# Minibinder design against an OmpR/PhoB-type domain

The target was an OmpR/PhoB-type domain-containing protein from Actinomycetes.

Target sequence: MLLAHVRALIRRGARERPAELRAGDLCLDPARRELRRGDDLVPLTAREFSVMEFLMRHAGDVVTKRAVLEGVWNDDFDGDPNIVEVYVGHLRNKVDRPFGRSAILTVRGAGYRLAADGG

Starting binder: MIEVIEYPTMLSVELRAKNPKKFVKKLKKYVEKLKKELGSPFILVVEKEGWDIIIGMLPKGYSDDESEFESQKPLFLEIAKKIIEFIEKQ

This is the structural model for those sequences.
Amino acid sequence: MLLAHVRALIRRGARERPAELRAGDLCLDPARRELRRGDDLVPLTAREFSVMEFLMRHAGDVVTKRAVLEGVWNDDFDGDPNIVEVYVGHLRNKVDRPFGRSAILTVRGAGYRLAADGG
Amino acid sequence: MIEVIEYPTMLSVELRAKNPKKFVKKLKKYVEKLKKELGSPFILVVEKEGWDIIIGMLPKGYSDDESEFESQKPLFLEIAKKIIEFIEKQ
């Protein structure tokens, strides 16, 4: 019987997180929810931003499709996990291609890697 | 307003919906029927984000491979046409 679902694990305490994320000339500001490539603001949707943030927090490391899904789609996601590939595709076309860069890489059979040097 | 966006490695159909939760459910049902009919040698996924519905189509396995996308693009365009026709009948 599910009389109550208590979400007591939300951490709202003193969150002073100045952690701007950087990978080469990529600069992500979590507080403003903004991404820059060099001097250029790169407009992202809310979900695109969350995926990009996840990738940048793991810059240099291979992350699996499942890890991205779990890190970004936390709320009882019941859709197709291949939505991750759609968002990675969107990000490549917004963050890399317009700038001639290759930061978001596919690692065959393993997942994705954001190049720590911005690609 | 339905927008078809061709990227070098994928095709996206995007629209803004008045009731995106309800409409996404209808679209997902239709898309699952299409996948069954076509054998699903590709990725075809429907999701909502805020007021928007996003339908993404890309090759399996190598989402950054322009050559593989180009080889499947005629199929993706046909699928996009069927999806748009479904949307316009709603």

All structures here were modelled, so every effect on binding is a prediction, not a measurement.

## The sheet near target V86 and D80

M10Q, on the binder's strand 2, left predicted affinity about the same. Methionine had rested against target V86, G89 and H90. Glutamine still reached G89 and hydrogen-bonded to H90 and the V86 backbone, so polar contacts apparently substituted for nonpolar ones. The starting design remained the incumbent.

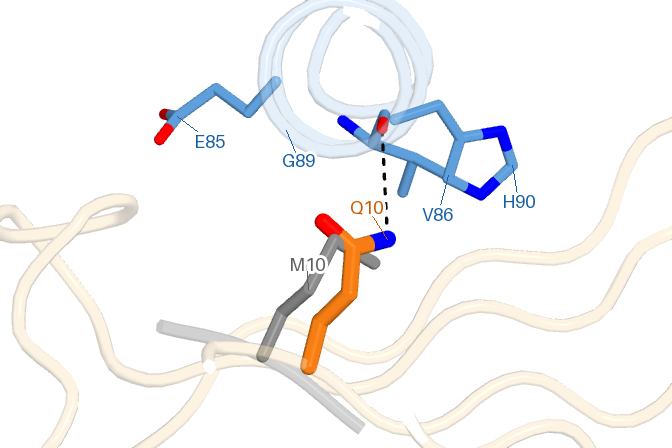
M10Q beside target E85, V86, G89 and H90, with the old side chain gray, the new one orange and target residues blue. The close-ups each come from a single predicted structure, whose polar contacts are dashed; the text goes by what most predictions agree on, which may be fewer bonds.

L44V, on strand 3, also made little difference in silico and was not kept. Both leucine and valine only grazed target D80, which suggested that this side chain contributed little to the interface.

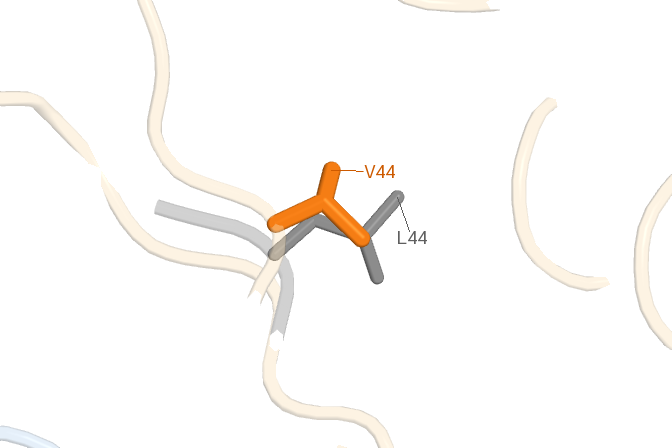
L44V, with no target residue near enough to draw.

## The binder's helices and target R97 and D80

With E66Q, in binder helix 2, the modelled interaction held steady, and the incumbent stayed. Glutamate had formed a salt bridge with target R97, which neutral glutamine merely brushed. That charge pair seemed dispensable.

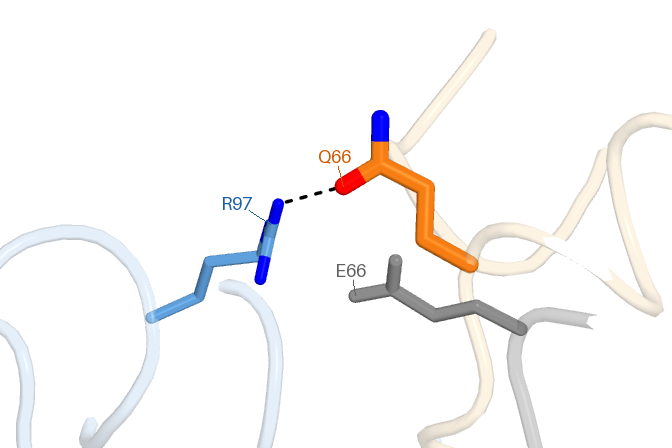
E66Q and target R97.

K35F, in helix 1, decreased predicted affinity and was dropped. Lysine had paired with the negative charge of target D80, whereas phenylalanine found no lasting contact. Losing this salt bridge was the likely cost.

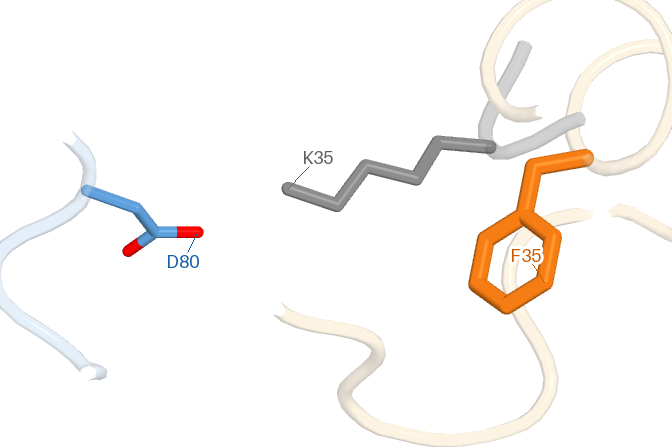
K35F and target D80.

The E66Y candidate underperformed the incumbent in silico. Like glutamine, tyrosine gave up the salt bridge and hardly reached target R97, so the lost charge alone could not explain the decline. The bulky ring may have fitted poorly here.

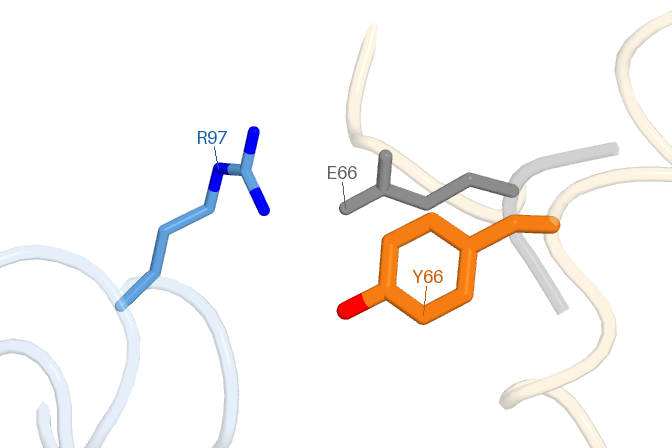
E66Y and target R97.

E66P increased predicted affinity, and this candidate became the incumbent. Proline also lost the salt bridge and only skimmed target R97, but the backbone of binder Y62 gained a hydrogen bond to target E85. Proline restricts backbone motion and may have helped position the nearby loop carrying Y62.

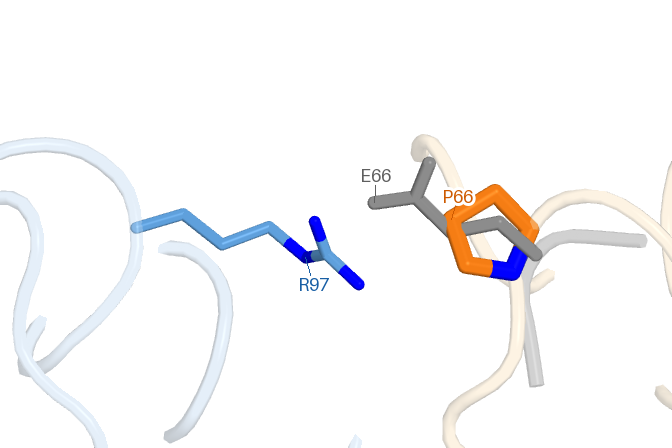
E66P and target R97.

## Along the target surface from D80 to R97

E14D, on strand 2, made the binder less likely to bind, by the model, and was discarded. Glutamate had just reached target H90, and the shorter aspartate had no steady partner. Elsewhere, binder E49 lost its hydrogen bond to the target A46 backbone, and binder Y62 left target K65. The faint local contact explained little, so the effect may have been indirect.

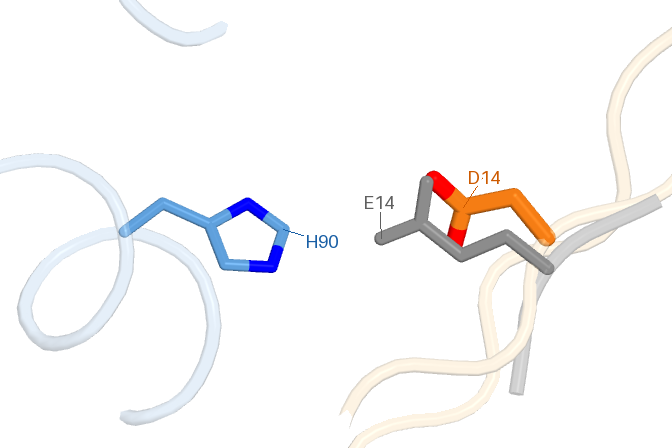
E14D and target H90.

The modelled interaction got weaker with K35Y, so lysine was retained. The salt bridge to target D80 disappeared, and tyrosine made no stable contact in its place. Adding a hydroxyl to the aromatic ring apparently could not replace the positive charge.

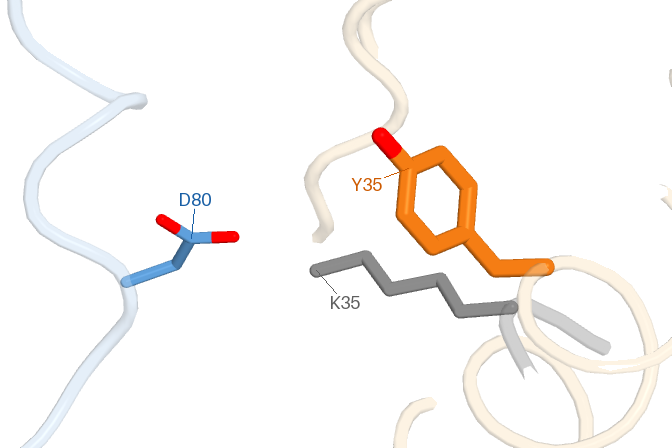
K35Y and target D80.

V45F, on strand 3, sharply decreased predicted affinity and was rejected. Phenylalanine met the same target residues as valine (D80, N82 and I83), but the whole binder shifted. Binder Y7 moved from target N93 toward G89, M10 moved from G89 toward E85, and P8 lost target R97. The ring was probably too large for this spot, displacing contacts far along the sheet.

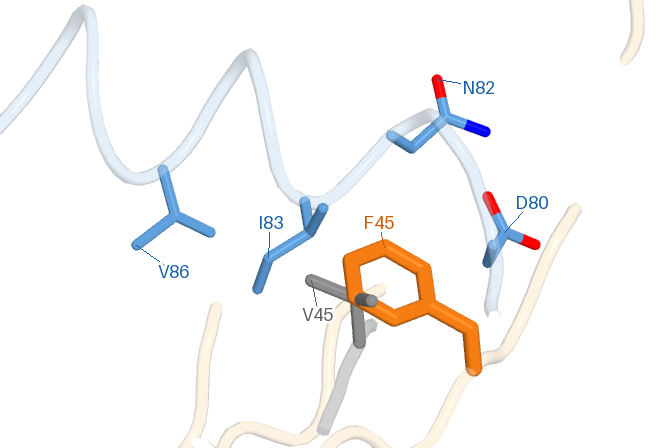
V45F among target D80, N82, I83 and V86.

Y7H, on strand 1, underperformed by a wide margin in silico, leaving the incumbent in place. Tyrosine had lain against target H90 and N93, while histidine touched G89 instead. Binder E49 gained a salt bridge with target R47 but lost its hydrogen bond to T45, and binder K35 lost its bridge to D80. The larger tyrosine ring may have helped hold the sheet in position.

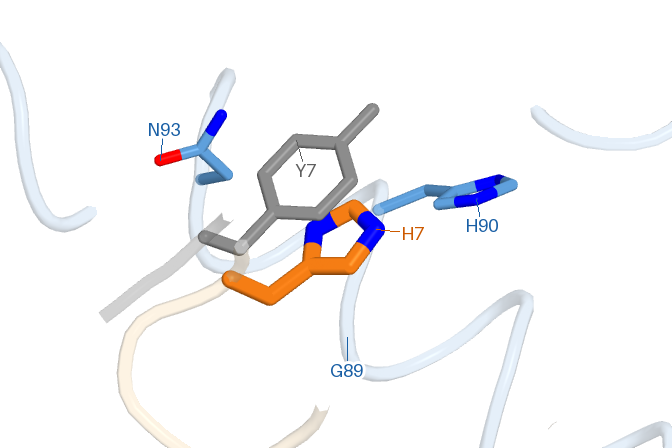
Y7H near target G89, H90 and N93.

By the model, the M10S candidate was much less likely to bind, and it was set aside. Methionine's packing against target V86, G89 and H90 vanished with nothing to replace it, as did the backbone hydrogen bond from binder Y62 to target E85. Since glutamine had been tolerated in the starting design, the problem was probably serine's short reach, not its polarity.

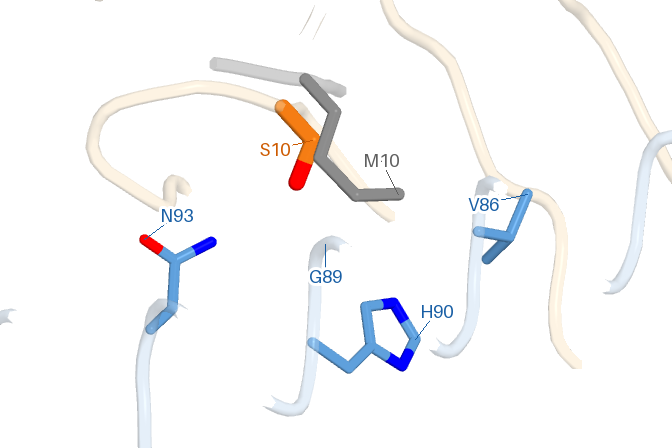
M10S near target V86, G89, H90 and N93.

## The region around target R47, I83 and Y87

E47D, on the binder's strand 3, strengthened the modelled interaction and was carried forward alongside E66P. Glutamate had leaned on target F77 and I83. Aspartate kept I83, formed a salt bridge with target R47, and both packed against and hydrogen-bonded to target Y87. Binder E49 gave up its own bond to Y87 but settled against A46, and the backbone of binder K48 bonded to target R47. The shorter side chain seemed to put the same charge in a better place.

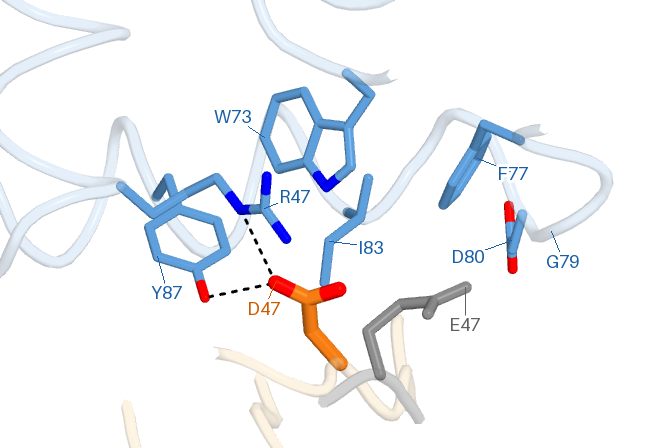
E47D among target R47, W73, F77, D80, I83 and Y87.

Predicted affinity fell steeply with D47V, so aspartate stayed. Valine preserved the packing on target I83 and Y87 but could form neither the salt bridge nor the hydrogen bond. The K48 backbone bond went too, along with a distant salt bridge between binder D64 and target R97. Binder E49 regained its bond to Y87, but nonpolar contact at position 47 appeared to be a poor substitute for the carboxylate.

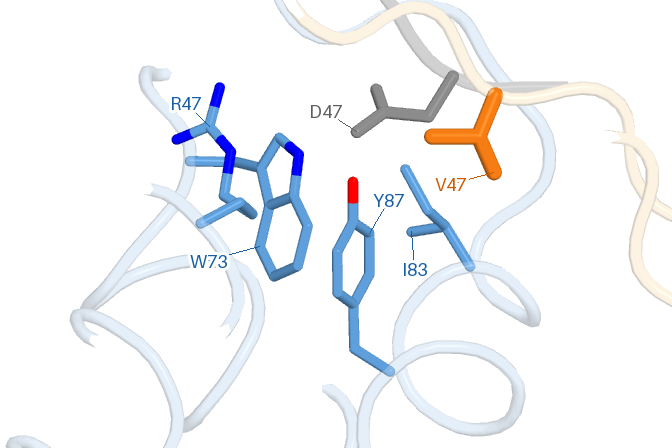
D47V among target R47, W73, I83 and Y87.

I54A, on strand 4, underperformed in silico and was not adopted. Isoleucine had lightly touched target Y87 and H90, and alanine grazed only Y87. Binder Y7 lost contact with H90 and L58 with target E85, while binder E14 came close to the like-charged target E48. Isoleucine may have mattered mainly by supporting the surrounding interface.

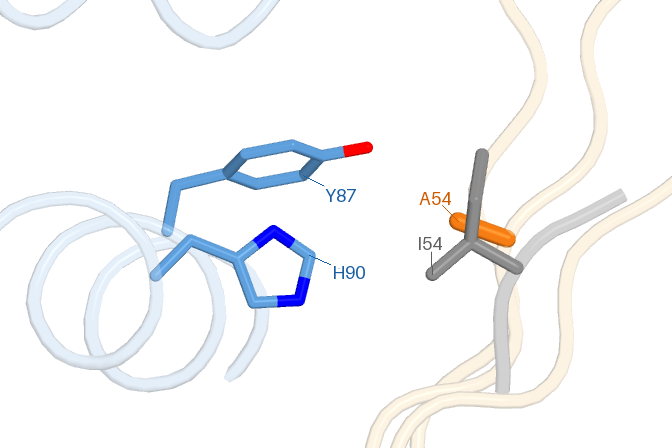
I54A near target Y87 and H90.

K35V, back in helix 1, weakened the modelled interaction, and the incumbent stood. Valine lost the salt bridge to target D80 and made no steady contact. A small side chain had now failed like the aromatic ones, pointing to the missing charge as the common cause.

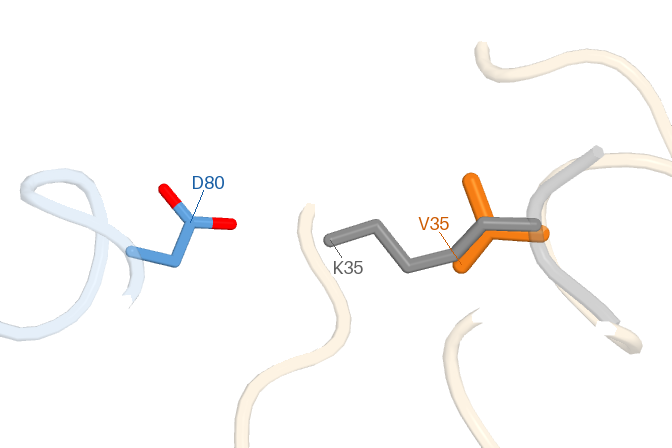
K35V and target D80.

The V45A candidate outperformed the incumbent in silico and replaced it, retaining E66P and E47D. Alanine let go of target D80 but still touched N82 and I83, and binder D47 gained packing against target W73. Taken with the phenylalanine result, this suggested a tight spot where less bulk let strand 3 sit better.

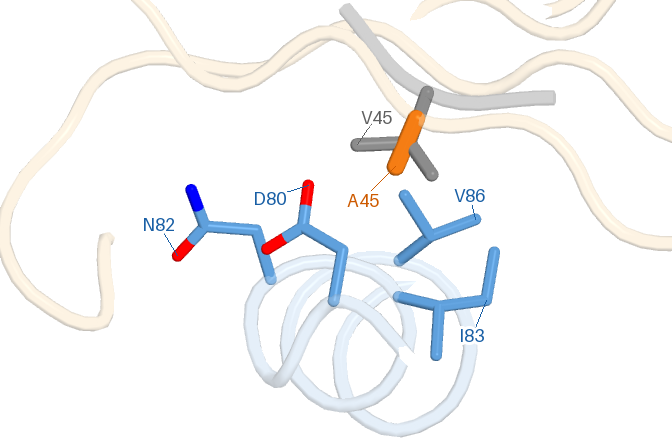
V45A among target D80, N82, I83 and V86.

K48L, on strand 3, left the binder about as likely to bind, by the model, and was not kept. Either residue hydrogen-bonded to target R47 through its own backbone, which probably explained the tolerance. Neighbouring binder E49 traded packing on target A46 for hydrogen bonds to T45, Y87 and the A46 backbone, with no clear net benefit.

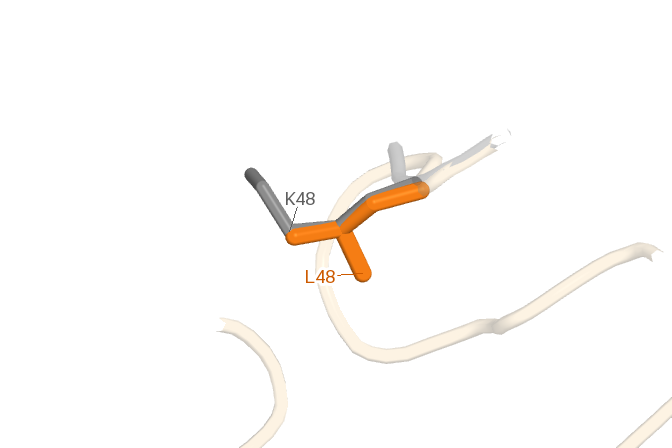
K48L, with no target residue close enough to show.

Predicted affinity was essentially unchanged by E49D, also on strand 3, so glutamate remained. Both acids rested against target R47 and hydrogen-bonded to its backbone. Aspartate gave up packing on A46 for hydrogen bonds to target T45 and Y87, apparently an even exchange.

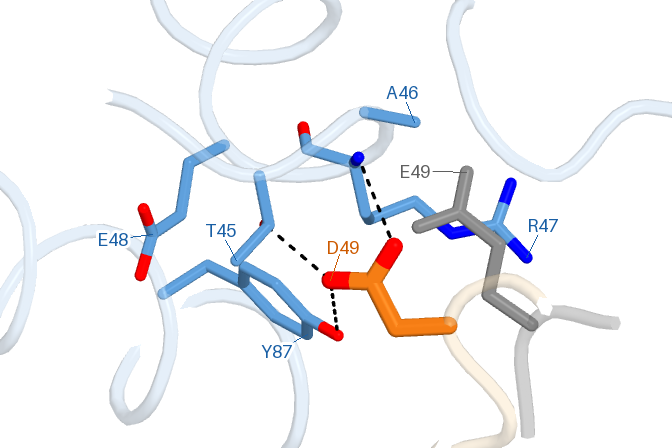
E49D among target T45, A46, R47, E48 and Y87.

## The complex and the target's preferences

The best design combined V45A, E47D and E66P. It far outperformed the starting binder in silico, and its interface was predicted with confidence.

Final binder: MIEVIEYPTMLSVELRAKNPKKFVKKLKKYVEKLKKELGSPFILAVDKEGWDIIIGMLPKGYSDDPSEFESQKPLFLEIAKKIIEFIEKQ

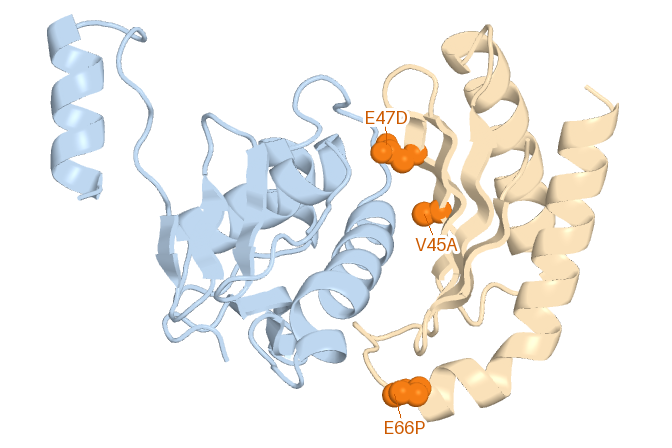
The final complex, with the target pale blue, the binder pale orange and side chains that differ from the start as orange spheres.

The predictions favored a binder sheet lying along the target helix from N82 to K94. Binder position 7 preferred tyrosine to histidine against target H90 and N93. Position 10 needed enough length to reach target V86, G89 and H90, which methionine or glutamine supplied and serine did not. Position 45 did best with a small side chain against target N82 and I83, and poorly with an aromatic ring.

The favored charges were aspartate at binder position 47, engaging target R47, W73 and Y87, and lysine at 35, opposite target D80. Uncharged replacements at either site lowered predicted affinity, as did shortening binder E14 or I54 despite their light contacts.

At position 66, the model preferred proline to a salt bridge with target R97 and disfavored tyrosine. In the final complex, the preceding binder loop set Y62 against target K65, T106, G111 and Y112, and paired D64 with target R92 and R97, though neither residue was mutated to test its importance. Binder positions 44, 48 and 49 tolerated the substitutions tried, with no clear predicted gain.